Biochemist: What is the target, and where is its site?

Structural biologist: It is TonB from Lishizhenia, possibly just one domain of it. Our binder, a nanobody, is modelled against a group of beta strands and the neighbouring loops and helix. Nothing here is measured: structures and outcomes alike come from computer prediction.

Biochemist: These are the sequences, numbered straight along each chain rather than by an antibody scheme.

Target: MKFTKFCLALSLCLMVFGIQAQENPEVPTTTPDEVATFVGGQKAMMTYLIDHVRYPDSAKQEGISGKVYLRFVVEKDGSISSVEVLKGVNELLDAQAKKAIEEMPAWTPAVADGLKVRSYVTLPINFELAK

Starting binder: QVQLQESGGGSVQAGGSLRLSCVASGSISDILETDWYRQAPGKQRELVAGIAGNGKIRYGDFVKGRFTISRDNAKNTVYLQMDSLKPEDTAVYYCAALSSEGILNSGYYWGHGTQVTVSS

Here is the predicted structure of the unmutated complex.
């Protein structure tokens, strides 16, 4: 009878459930071995941004333009979290940029030591007026 | 490139205060955010506080109002005022700057760190 192996297997299952007690998220890495990437690369990301960043009509009419710099976290599962404007233009443009980042599809997460890790990504969103 | 130099660390009794300074030099106009991190032996580095270019401030959960980050742009200096210090605050404290030059690759520059030791 392999009663001992059954007990070890049950203990492992209980340890797995016990480990699910929530811990504070680990600090996002700043020096991963492989950086997080938008699925499809830079070109796909630019296509997404063109399609999803809306230039508010009132900002266009007033000639308001510039770059909004955002930092966010790409989670181990590729989801986006903790989107923050670090340096912006105004409330309207900053909100549009933040919304576009928050609505991104999942990224390919960063890798460190062969494991998927949380990482920071910083992006500029450029609101440029037509010539 | 950004260079960061921390100062103000030292030893203090529990309940005491210290003020850390981080002086930035080099490509300082590219700094998007300046942060304080800490690392105790055998522990992961953790966020203490950060101040963004637009002035937004964030704190690590453990701070609970005991620490205050501030910035003096004329001196290119970011401060961390640490009050009500506990032995658990003993760590090396690092200044970090996020630069626009390192976008997508987390563009962080790090200082060498300053030791804070809080005794019972």

What does I103L do, in the binder's CDR3?

Structural biologist: It is predicted to be harmless. Ile103 lies against the target's Thr122 and Pro124, while leucine keeps only Pro124. The binder's Tyr37 also loses touch with target Val27. These losses seem to matter little, and the starting design remains the running best.

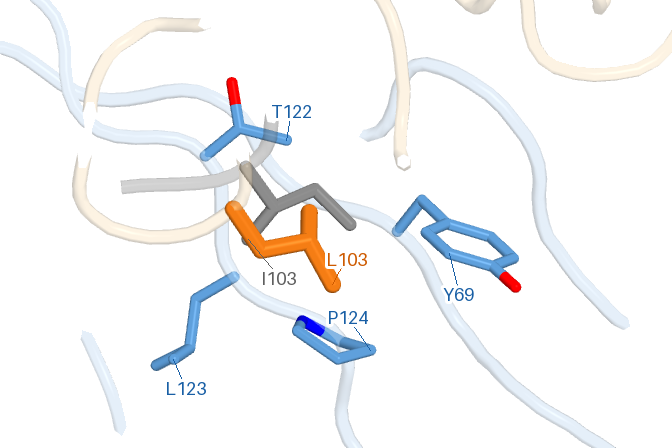
I103L near target Thr122 and Pro124, with the old side chain gray, the new one orange and target residues blue. Here and below, any dashes link polar atoms that lie close in one sampled model; the description keeps to bonds found in a majority of the models.

Biochemist: And A52L, in CDR2?

Structural biologist: That design ranks far worse. Ala52 rests against the target's Leu86, and with leucine there is no reliable placement of the binder. Perhaps the space fits only a small side chain. Alanine stays.

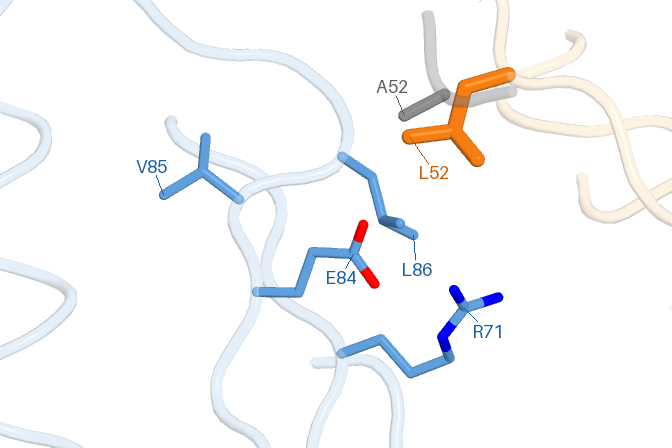
A52L with target Arg71, Glu84, Val85 and Leu86.

Biochemist: What about R58S, also in CDR2?

Structural biologist: It underperforms badly in silico. Arg58 sits near the like charge of target Arg71, but also hydrogen-bonds to target Tyr120. Serine removes the charge yet is probably too short for that bond, and the docking becomes uncertain. We keep arginine.

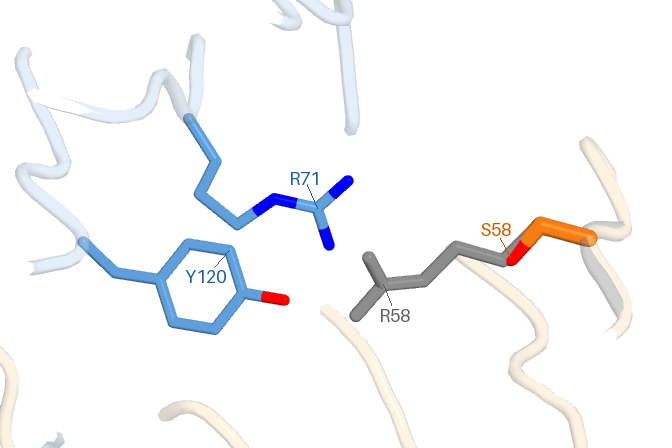
R58S laid onto the earlier design's pose, with target Arg71 and Tyr120.

Biochemist: How does N54K fare in the same loop?

Structural biologist: It is predicted to be very harmful. Asn54 hydrogen-bonds to the backbone of target Val85, and meets Leu86 through both packing and a backbone-to-backbone bond. Lysine gives no dependable pose, plausibly because it cannot replace a short amide at a strand's edge. It is dropped.

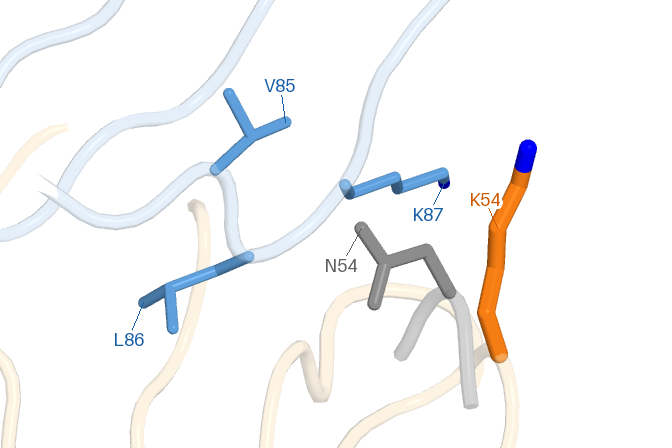
N54K beside target Val85, Leu86 and Lys87.

Biochemist: What happens with E33A, in CDR1?

Structural biologist: The design ranks better and becomes the running best. Glu33 forms a salt bridge with target Arg71 and touches Leu86; alanine keeps only the Leu86 contact. But the binder's Asp35 now takes over the salt bridge, and its Tyr108 gains a hydrogen bond to Arg71. Trimming the glutamate may let that arginine reach better-placed partners.

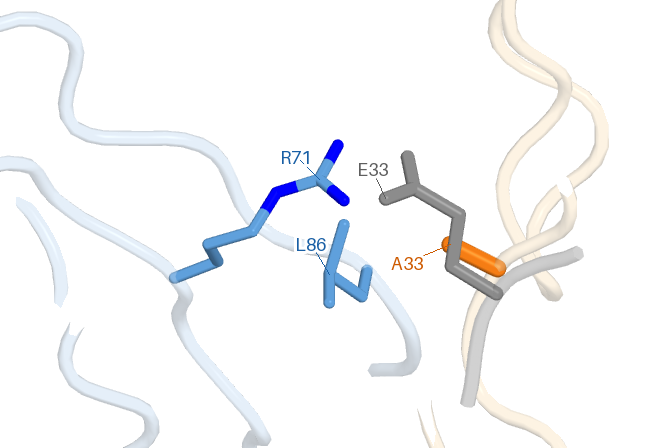
E33A with target Arg71 and Leu86.

Biochemist: On that background, what does L104V do in CDR3?

Structural biologist: It ranks worse. Leu104 makes a backbone-to-backbone hydrogen bond with target Thr122, whereas valine loses it and only grazes target Val35. Branching close to the backbone may shift the loop. Leucine stays.

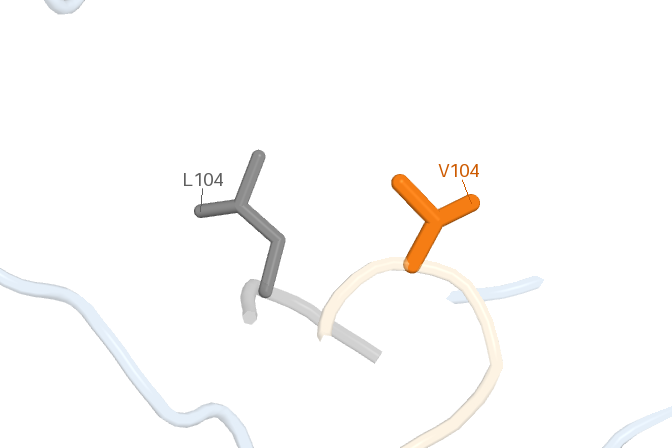
L104V with the old binder laid onto the new pose, and no target residue close enough to draw.

Biochemist: And S100A, in that loop too?

Structural biologist: This change is predicted to be harmful, so Ser100 is kept. Serine and alanine both just brush the target's Tyr69, and the contacts don't explain the difference.

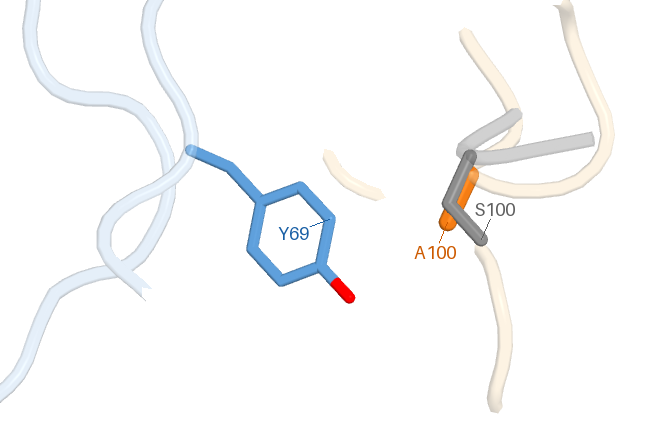
S100A next to target Tyr69.

Biochemist: What does N54M give?

Structural biologist: A design that ranks far worse, so it is set aside. Asparagine's bonds to target Val85 and Leu86 give way to an unsettled complex. Methionine, like lysine, is long and has no amide, which suggests the position needs compact hydrogen-bonding geometry.

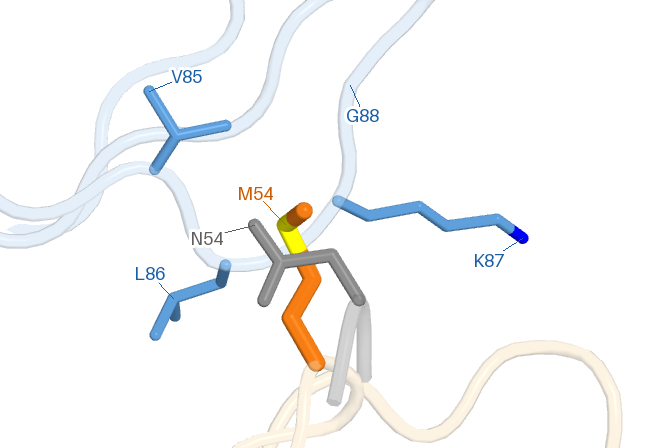
N54M with target Val85, Leu86, Lys87 and Gly88.

Biochemist: How about L104F?

Structural biologist: It ranks about level with the running best, which stands. Phenylalanine keeps leucine's backbone bond to target Thr122 and adds contacts with Gln42, Met45 and Leu123. Taken with valine, this suggests that the backbone bond counts for more than extra packing.

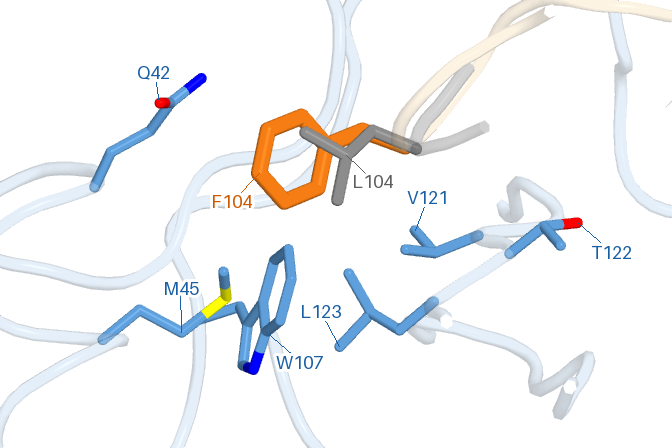
L104F among target Gln42, Met45, Val121, Thr122 and Leu123.

Biochemist: And its CDR3 neighbour, with N105I?

Structural biologist: That underperforms by a wide margin in silico. Asn105 leans on the target's Val35. Isoleucine might seem a natural partner for valine, yet the binder finds no convincing position. The contact alone doesn't explain this; asparagine may help shape the loop, and it stays.

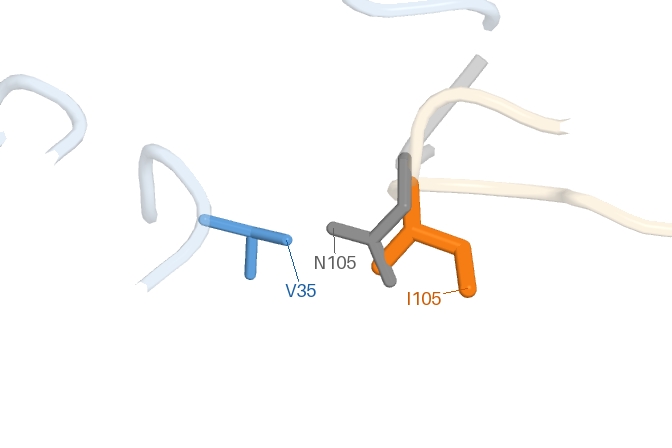
N105I beside target Val35.

Biochemist: What does A33N do?

Structural biologist: It is predicted to be severely harmful. Ala33 nestles against target Leu86, and with asparagine the arrangement becomes unreliable. Both larger polar residues fare worse than alanine here, possibly because they interfere around target Arg71. Alanine is retained.

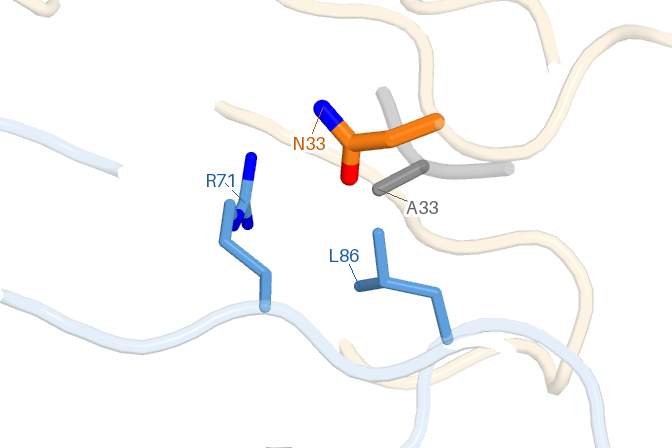
A33N with target Arg71 and Leu86.

Biochemist: What about Y108W, in CDR3?

Structural biologist: It outperforms the running best in silico and replaces it. Tyr108 touches target Thr30 and Tyr120 and hydrogen-bonds to Arg71. Tryptophan keeps the first two contacts and trades the bond for packing against Arg71. Its broad, electron-rich ring probably makes a good surface for the arginine.

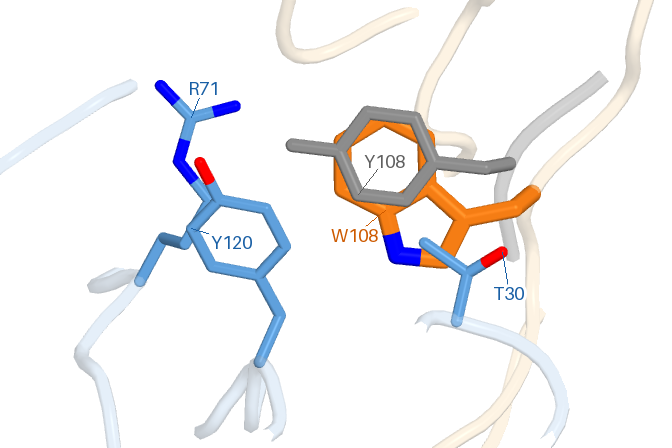
Y108W with target Thr30, Arg71 and Tyr120.

Biochemist: How does R58L fare?

Structural biologist: It ranks far worse, and we keep Arg58. Leucine cannot make arginine's hydrogen bond to target Tyr120, and no trustworthy pose emerges. As with serine, removing the like charge near target Arg71 apparently fails to compensate.

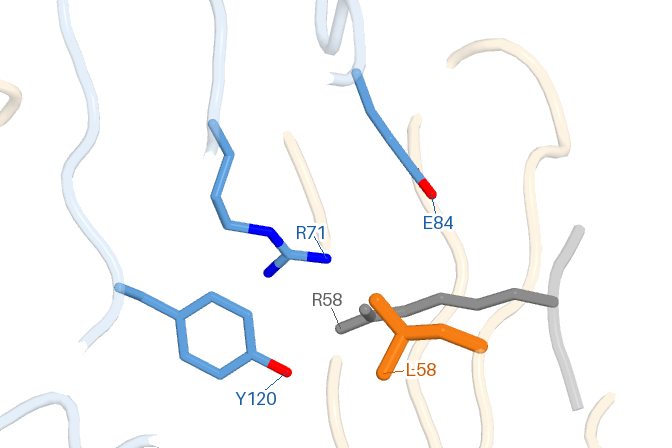
R58L with target Arg71, Glu84 and Tyr120.

Biochemist: And G53A, in CDR2?

Structural biologist: That change is predicted to be helpful, giving a new running best. Gly53 bonds backbone to backbone with target Leu86. Alanine preserves this and adds a contact with Lys87. The methyl group may fill a small gap while making the loop less flexible.

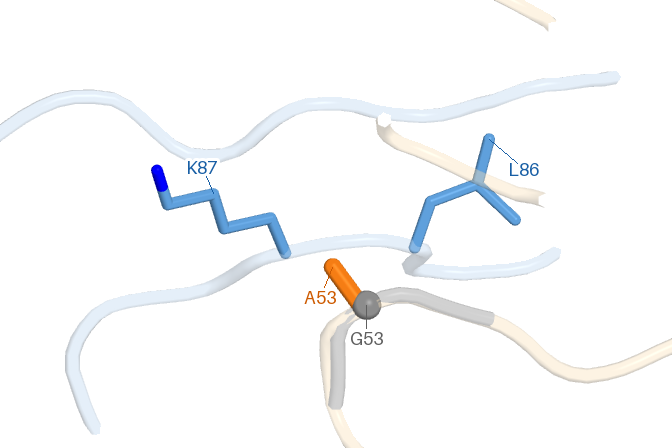
G53A beside target Leu86 and Lys87.

Biochemist: What happens with R58W?

Structural biologist: It underperforms heavily in silico and is not kept. Tryptophan lies against target Arg71 and Leu86, and the binder's Lys56 gains a salt bridge to Glu84. But the bond to target Tyr120 goes, the binder's Leu104 loses both its Thr122 bond and its Leu123 contact, and Trp108 comes off Arg71. The gains in CDR2 seem to come at CDR3's expense.

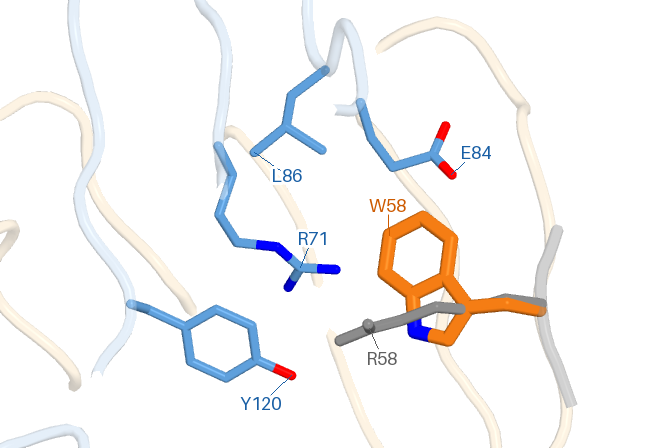
R58W with target Arg71, Glu84, Leu86 and Tyr120.

Biochemist: Which design is best overall?

Structural biologist: The one carrying E33A, G53A and Y108W. It ranks far better than the start, and its interface is predicted with confidence.

Final binder: QVQLQESGGGSVQAGGSLRLSCVASGSISDILATDWYRQAPGKQRELVAGIAANGKIRYGDFVKGRFTISRDNAKNTVYLQMDSLKPEDTAVYYCAALSSEGILNSGWYWGHGTQVTVSS

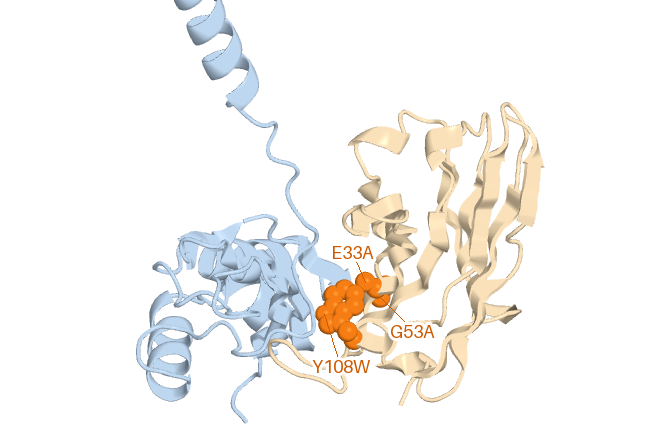
The whole final complex, target pale blue and binder pale orange, with side chains that differ from the start as orange spheres.

Biochemist: So what does this target want from a binder?

Structural biologist: The predictions favor backbone hydrogen bonds to two target strands. At Val85 and Leu86, these come from the binder's Ala53 and Asn54, with small Ala33 and Ala52 and hydrophobic Leu32 gathered around Leu86. At Thr122 the bond comes from binder position 104, where leucine or phenylalanine serves.

Between those strands, target Arg71 is best met by the binder's acidic Asp35 and aromatic Trp108. Target Tyr120 takes a hydrogen bond from binder Arg58, which outranks all three replacements despite its charge. The binder's polar Ser100 and Asn105 are also favored, for less clear reasons.

The predictions argue against larger polar residues at binder position 33, bulk at 52, long side chains at 54 and valine at 104. Extra contacts appear to help only when the hydrogen bonds to both strands survive.